A single phenylalanine stands among the leucines, isoleucines and valines that make up much of this binding site, with glutamates along its edge. The target was a helix-turn-helix protein from Bacillaceae, possibly one domain of a larger chain, and the binder was a 68-residue miniprotein that met it with two helices.

Target sequence: MNGTVIREIREDKGISLNKLSRLSGVSKSYISFIERGKQTNPSISVLERIAEALEIKVDVLLVHAKEKNKDNDNQLDQEILSLAKEISSSELSNNNIKIVREFLELLKKH

Starting binder: PSPFEREFARQLRIIFRIFARMTRIHIRLKGFKDPADERRFIRLAFREYERLEARMIRDGEREERRRQ

Predicted complex (target, then binder):
Amino acid sequence: MNGTVIREIREDKGISLNKLSRLSGVSKSYISFIERGKQTNPSISVLERIAEALEIKVDVLLVHAKEKNKDNDNQLDQEILSLAKEISSSELSNNNIKIVREFLELLKKH
Amino acid sequence: PSPFEREFARQLRIIFRIFARMTRIHIRLKGFKDPADERRFIRLAFREYERLEARMIRDGEREERRRQ
């Protein structure tokens, strides 16, 4: 996973490494290893503690875990097609499809 | 957990995955130059998702009570 996102979110919120360590219960040195890319496979429980301390969902950290493939320009087109297939095949309720549509409209405004 | 709760959790996980993928695609299309702007957008997107998720949870709880 890409640990630089933890540092970026922490600094944006004004939270020191020491404070994140206290809030999460994760050692300062281990968080530093994650942020500098020296530990790339922290456990899910460690990521959950860090996310809780930063007041974000752990899935925000997992979204950034897929950055390795961003240098292939054709992958954006394939990801869009793959997403459309996932939505159509997922058997979501009509109400939940409406919620997905609402989220898309919110993203377009920002 | 009940069969209703398992199906609800399944759909919630799928919706979150879709939202995360939509957010990543939108970031690629936007092309943020400043990483701080990208981080702010991500936090905004997940805050809005949390509001929609809370509505889904409330609606699911009402539906479960009606089935009992």

All structures were computed, and every verdict on binding came from a prediction of the interface, not from measurement. Each round mutated the best binder so far, called the reference, and was compared with it.

## Round 1: I18W+I42H+R55H

The binder's Ile18, on the first helix, lay among the target's Leu83, Glu86, Ile87 and Val100. On the second helix, Ile42 touched the target's His64, and Arg55 formed a salt bridge with its Glu102. In silico, I18W+I42H+R55H lowered affinity sharply, and the starting design remained the reference. No reliable pose emerged. Tryptophan may have been too large for the space isoleucine filled, though either histidine could have contributed.

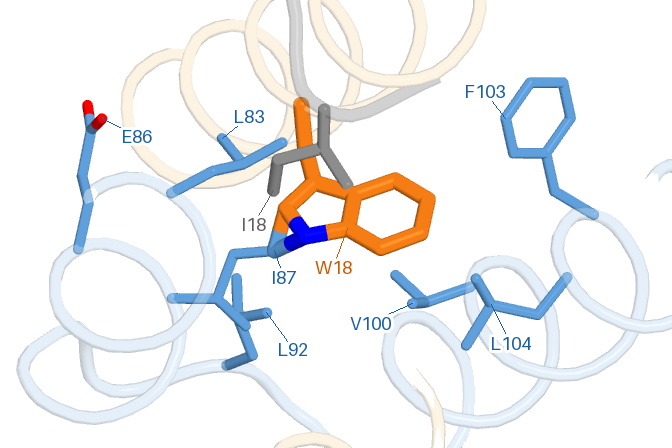
I18W near the target's Leu83, Ile87 and Val100, with the old side chain gray, the new one orange and target residues blue. Dashes in these pictures mark polar contacts in a single prediction; the description keeps to bonds found in a majority of the models.

## Round 2: I15K+R17F+E53M

The binder's Ile15 rested on the target's Leu92 and Asn96, while Arg17 and Glu53 paired with the target's Glu86 and Lys57, respectively. Owing to I15K+R17F+E53M, the predicted complex weakened greatly, and the set was dropped. The model could not place this binder with confidence. Putting a charge beside a leucine and removing the salt bridges were both plausible causes.

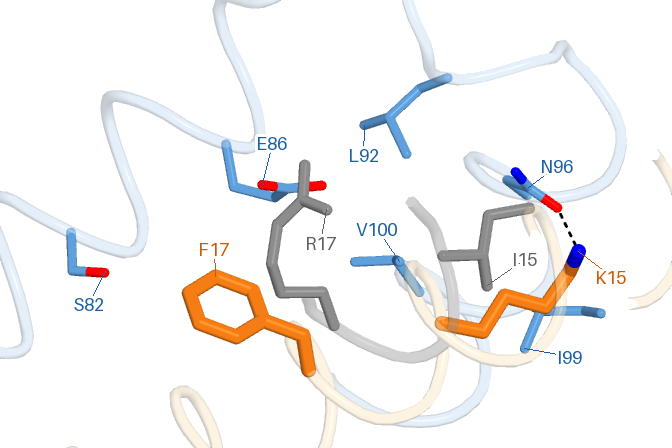
I15K and R17F with the target's Glu86, Leu92 and Asn96.

## Round 3: Q11N+R24P+R28W

The binder's Gln11 hydrogen-bonded to the target's Asn96 and to its backbone at Glu91 and Ser93. Arg24 only grazed the target, and Arg28 lay against its Leu76. The computed call for Q11N+R24P+R28W was that binding was far down, so none was kept. No dependable pose was found. Asparagine may have been too short to reach the target's loop, and proline, lacking a backbone NH, may have disrupted the first helix.

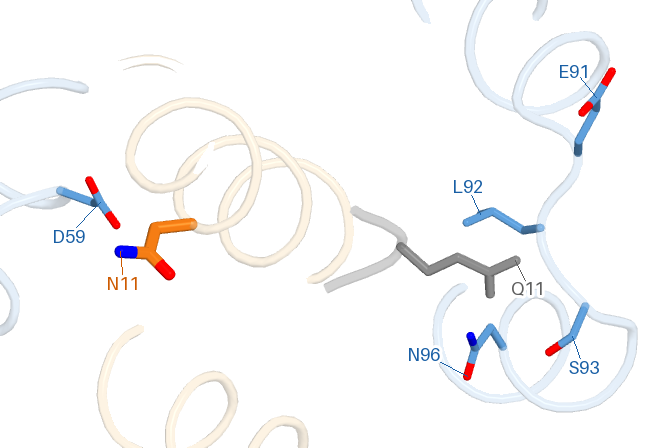
Q11N, laid onto the earlier pose, with the target's Glu91, Ser93 and Asn96.

## Round 4: F19L+L44Y+E48H

The binder's Phe19 contacted the target's Ile99, Val100 and Phe103, the site's phenylalanine. On the second helix, Leu44 touched the target's His110 and Glu48 its Leu106. Taken as a set, F19L+L44Y+E48H appeared to favor binding strongly in the prediction, and the variant became the reference.

Leu19 retained contact with the target's Phe103, which His48 now reached along with Leu106. Tyr44 lay against the target's Leu106 and His110 and hydrogen-bonded to the latter. Replacing a carboxylate with a ring probably suited this nonpolar surface, and the smaller leucine may have eased the fit, but the credit could not be divided.

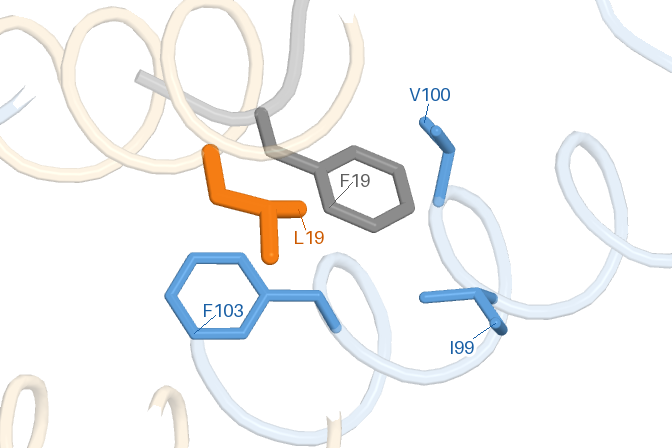
F19L with the target's Ile99, Val100 and Phe103.

## Round 5: R13A+I14A+M22L

The binder's Arg13 paired with the target's Asp59, and Ile14 covered its Ser90 and Leu92. Met22 reached the target's Leu83, Val100, Phe103, Leu104 and Leu107. In silico, R13A+I14A+M22L reduced affinity, and the reference stood. Both alanines scarcely reached their former partners, and Leu22 lost the target's Val100 and Leu107. Any of these losses might have been responsible.

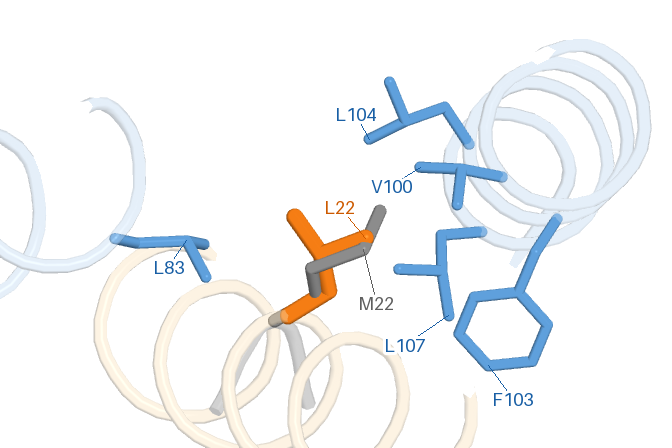
M22L with the target's Leu83, Val100, Phe103, Leu104 and Leu107.

## Round 6: M22L

Only the binder's Met22 changed, in its nonpolar hollow between the target's Leu83 and Leu107. With M22L, the modelled complex held about as well as before, and methionine was retained. Leucine touched only the target's Leu83 and Phe103, while the binder's Leu19 picked up the target's Val100, perhaps in compensation. This suggested that the alanines, alone or combined with M22L, had caused the previous round's decline.

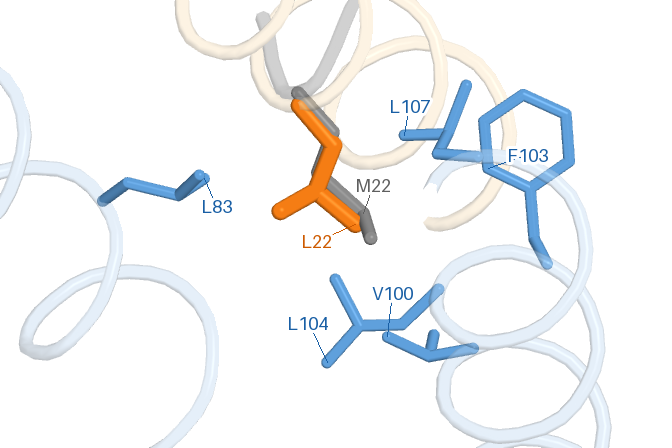
M22L as a single mutation, among the target's Leu83, Val100, Phe103, Leu104 and Leu107.

## Round 7: R17K+Y44W+R55W

The binder's Arg17 bridged the target's Asp59 and Glu86, Tyr44 hydrogen-bonded to its His110, and Arg55 paired with its Glu102. The prediction for R17K+Y44W+R55W was that binding was down, and the set was discarded. Lys17 touched the target's Glu86 without a salt bridge, and Trp55 merely brushed its Ile99. Trp44 gained the target's Phe103 but lost the hydrogen bond. The extra aromatic contact apparently did not repay the lost polar interactions.

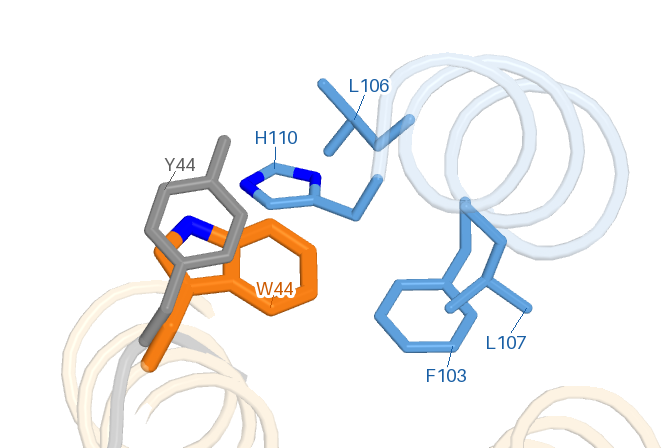
Y44W with the target's Phe103, Leu106 and His110.

## Round 8: F41N

The binder's Phe41, on the second helix, lay against Leu107 and His110 at the target's C-terminal end. Taken on its own, F41N appeared to disfavor binding severely in the model, and phenylalanine stayed. The variant had no trustworthy pose. A small polar amide probably could not replace the ring's broad nonpolar face, either against the target or within the binder's own fold.

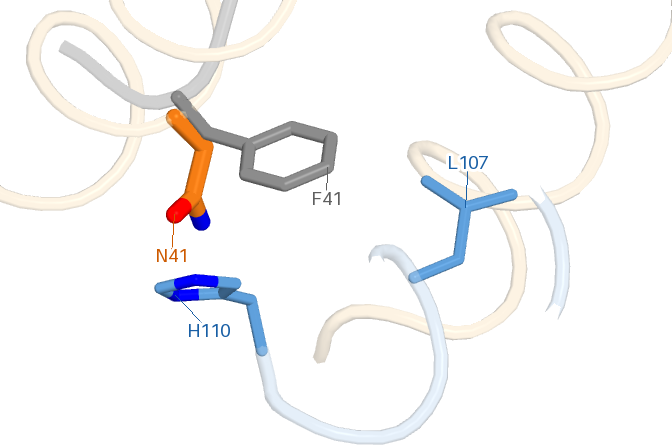
F41N, laid onto the earlier pose, with the target's Leu107 and His110.

## Round 9: D34S+Y44F+E50M

The binder's Asp34, in a loop, had no lasting target contact. Tyr44 lay on the target's Leu106 and His110, and Glu50 paired with the target's Lys13. In silico, D34S+Y44F+E50M lowered affinity, leaving the reference unchanged. Phe44 kept the packing but had no hydroxyl for the hydrogen bond, and neither Ser34 nor Met50 engaged the target. The lost hydrogen bond or the lost salt bridge could have explained the decline.

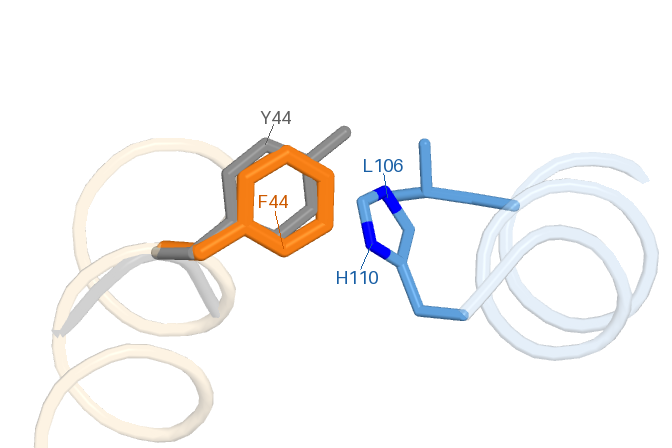
Y44F with the target's Leu106 and His110, the old binder laid onto the new pose.

## Round 10: E61A

The binder's Glu61, far along the second helix, made no persistent contact with the target. After E61A, the predicted complex was about as strong as before, and the mutation was not adopted in this round. Alanine made no contact either, as befitted a helix-friendly substitution away from the interface.

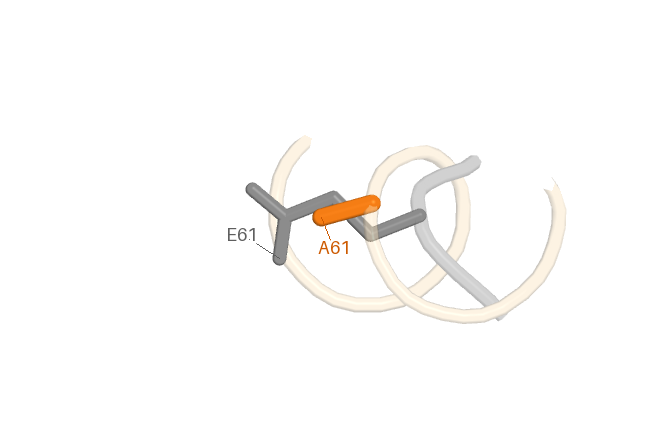
E61A, with no target residue close enough to be drawn.

## Round 11: L19Q+R24A+Y44R

The binder's Leu19 touched the target's Phe103, Arg24 its Val63, and Tyr44 its Leu106 and His110. The computed verdict on L19Q+R24A+Y44R was that binding fell steeply, and the reference was kept. No convincing pose remained. Glutamine and arginine brought polar groups to largely nonpolar partners, a likely penalty, although the shortening at position 24 could not be excluded.

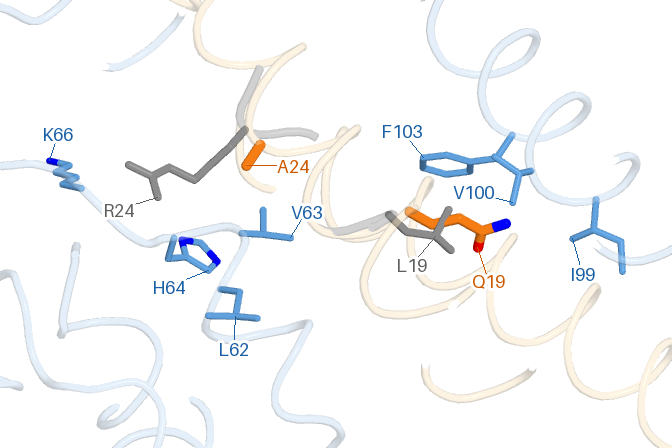
R24A and L19Q with the target's Val63, Val100 and Phe103.

## Round 12: R39H

The binder's Arg39, on the second helix, formed a salt bridge with Glu8 near the target's N-terminus. By itself, R39H appeared to disfavor binding in the calculation and was not carried forward. His39 made no stable contact, and the bridge from the binder's Arg17 to the target's Asp59 also disappeared. Shorter and mostly uncharged, histidine was probably a poor partner for the glutamate.

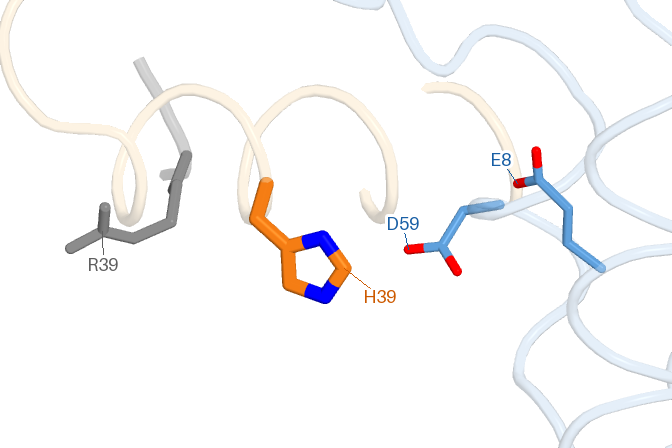
R39H with the target's Glu8 and Asp59.

## Round 13: R10E+L12V+E53R

The binder's Arg10 hydrogen-bonded to the backbone of the target's Ser90. Leu12 leaned on the target's Lys57, with which Glu53 formed a salt bridge. In silico, R10E+L12V+E53R cut affinity heavily, and the set was abandoned. None of the new residues held a contact, and the binder's Gln11 lost its grip on the target's loop from Glu91 to Ser93. The charge reversals may have loosened this end of the interface, since arginine would repel the target's Lys57 and glutamate could not normally donate a hydrogen bond.

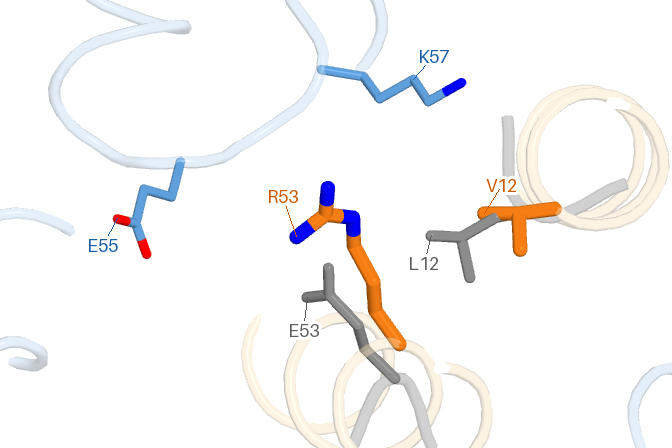
E53R and L12V with the target's Glu55 and Lys57.

## Round 14: I25L+F41H+L52R

The binder's Ile25 sat against the target's Glu79, Ile80 and Leu83, Phe41 against its Leu107 and His110, and Leu52 against its Ile99. Owing to I25L+F41H+L52R, the modelled complex became much weaker, and none was retained. The binder's placement was uncertain. The result fitted a need for a nonpolar ring at position 41, as in round 8, but a charge beside the target's Ile99 or altered branching at position 25 might also have mattered.

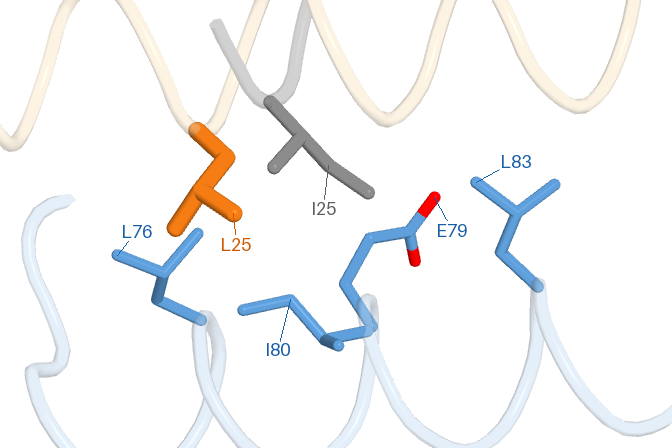
I25L, laid onto the earlier pose, with the target's Glu79, Ile80 and Leu83.

## Round 15: I15V+Y49A+E61A

The binder's Ile15 touched the target's Asn96, Ile99 and Val100, and Tyr49 its Val60 and Phe103, while Glu61 had no steady partner. The predicted call for I15V+Y49A+E61A was that binding was up, and this variant became the reference.

Val15 settled on the target's Leu92 and Asn96, and Ala49 still touched its Phe103. Elsewhere the binder's Leu19 reached the target's Val100, and Ile42 its His64, though some other contacts lapsed. Because E61A alone had been neutral, the gain probably came from one or both of the other mutations, whose smaller side chains may have let the helices seat better.

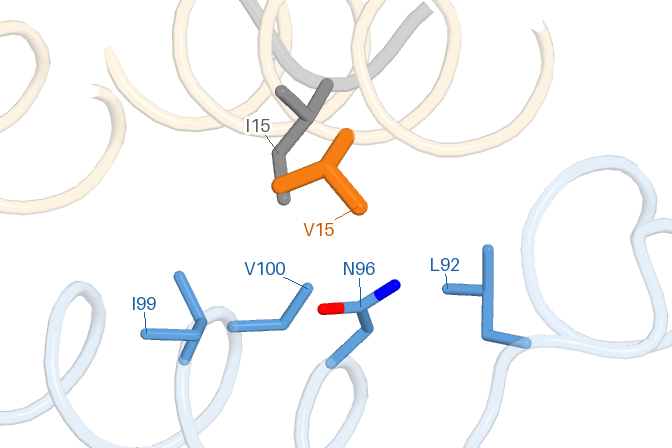
I15V with the target's Leu92, Asn96, Ile99 and Val100.

## Round 16: H26M

The binder's His26, on the first helix, lay against the target's Leu107 and hydrogen-bonded to its backbone. Taken alone, H26M appeared to favor binding in the prediction and was carried into the reference. Met26 gave up the hydrogen bond but stayed on the leucine, and the binder's Met22 gained contact with the target's Leu83. A flexible nonpolar chain presumably suited this spot better than a polar ring.

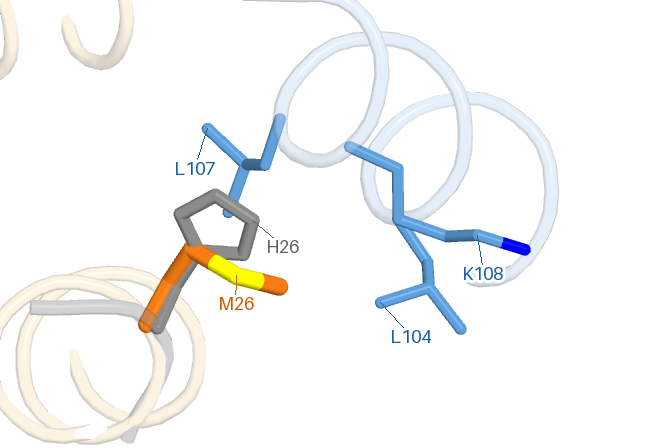
H26M with the target's Leu104, Leu107 and Lys108.

## Round 17: R13A+M22L+K30F

The binder's Arg13 by now had no regular partner. Met22 lay among the target's Leu83, Val100, Phe103 and Leu104, and Lys30 hydrogen-bonded to the backbone of its His110. In silico, R13A+M22L+K30F lowered affinity, so the reference held. Ala13 made no contact, Leu22 lost the target's Val100, and Phe30 only skimmed its Leu107 and Lys108. With M22L neutral earlier, the lost hydrogen bond was a reasonable suspect, though R13A had now appeared in two unfavorable sets.

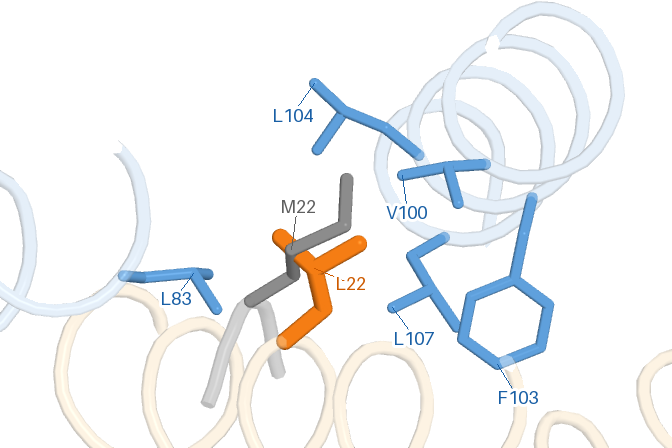
M22L with the target's Leu83, Val100, Phe103 and Leu104.

## Round 18: T23W

The binder's Thr23, on the first helix, made only glancing contact with the target's Phe103 and Leu107. Owing to T23W, the predicted complex weakened greatly, and threonine was kept. Trp23 found no steady target partner. The binder's Phe16 lost the target's Lys57 and Asp59, and Arg21 lost its bridge to the target's Glu79, which passed to Arg28. The bulky ring may have shifted the helix, although the contacts did not fully explain so large a drop.

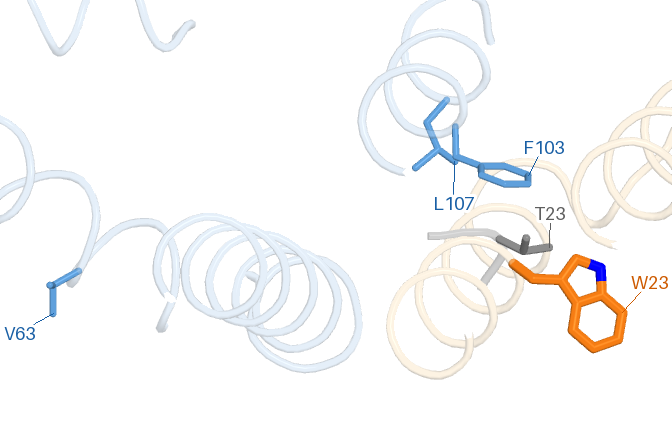
T23W with the target's Val63, Phe103 and Leu107.

## What the predictions favored

The best design was the reference from round 16, carrying I15V+F19L+H26M+L44Y+E48H+Y49A+E61A. It had a confidently modelled interface and was predicted to bind far better than the starting design.

Final binder: PSPFEREFARQLRIVFRILARMTRIMIRLKGFKDPADERRFIRYAFRHAERLEARMIRDGAREERRRQ

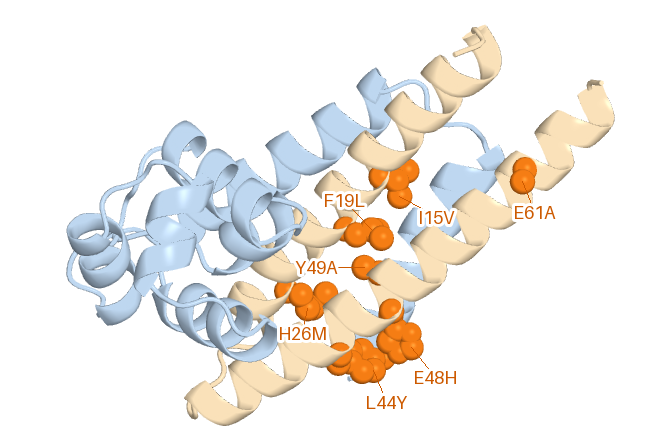
The final complex, with the target pale blue, the binder pale orange and side chains that differ from the start as orange spheres.

The predictions favored moderately sized nonpolar side chains along the binder's first helix. Val15, Ile18, Leu19, Met22, Ile25 and Met26 covered the target's hydrophobic surface, including Leu83, Leu92, Val100, Phe103 and Leu107, and leucine was tolerated at position 22. From the second helix, His48, Ala49 and Leu52 closed around the target's Phe103. The target's C-terminal end suited aromatic partners, with phenylalanine at binder position 41 and a hydrogen-bonding tyrosine at 44.

At the rim, the models favored long polar side chains. The binder's Arg10 and Gln11 held the target's loop backbone, and Lys30 its terminus. Arginines at 17, 21, 51 and 55 met the target's Glu79, Glu86 and Glu102, and Glu53 met its Lys57.

Single mutations argued against a small polar residue at binder position 41, tryptophan at 23 and histidine in place of Arg39. Less certainly, because they were tried only in combination, the predictions also counted against tryptophan at 18, proline within the first helix, polar or charged residues at 15, 19 and 52, and charge reversals at the rim.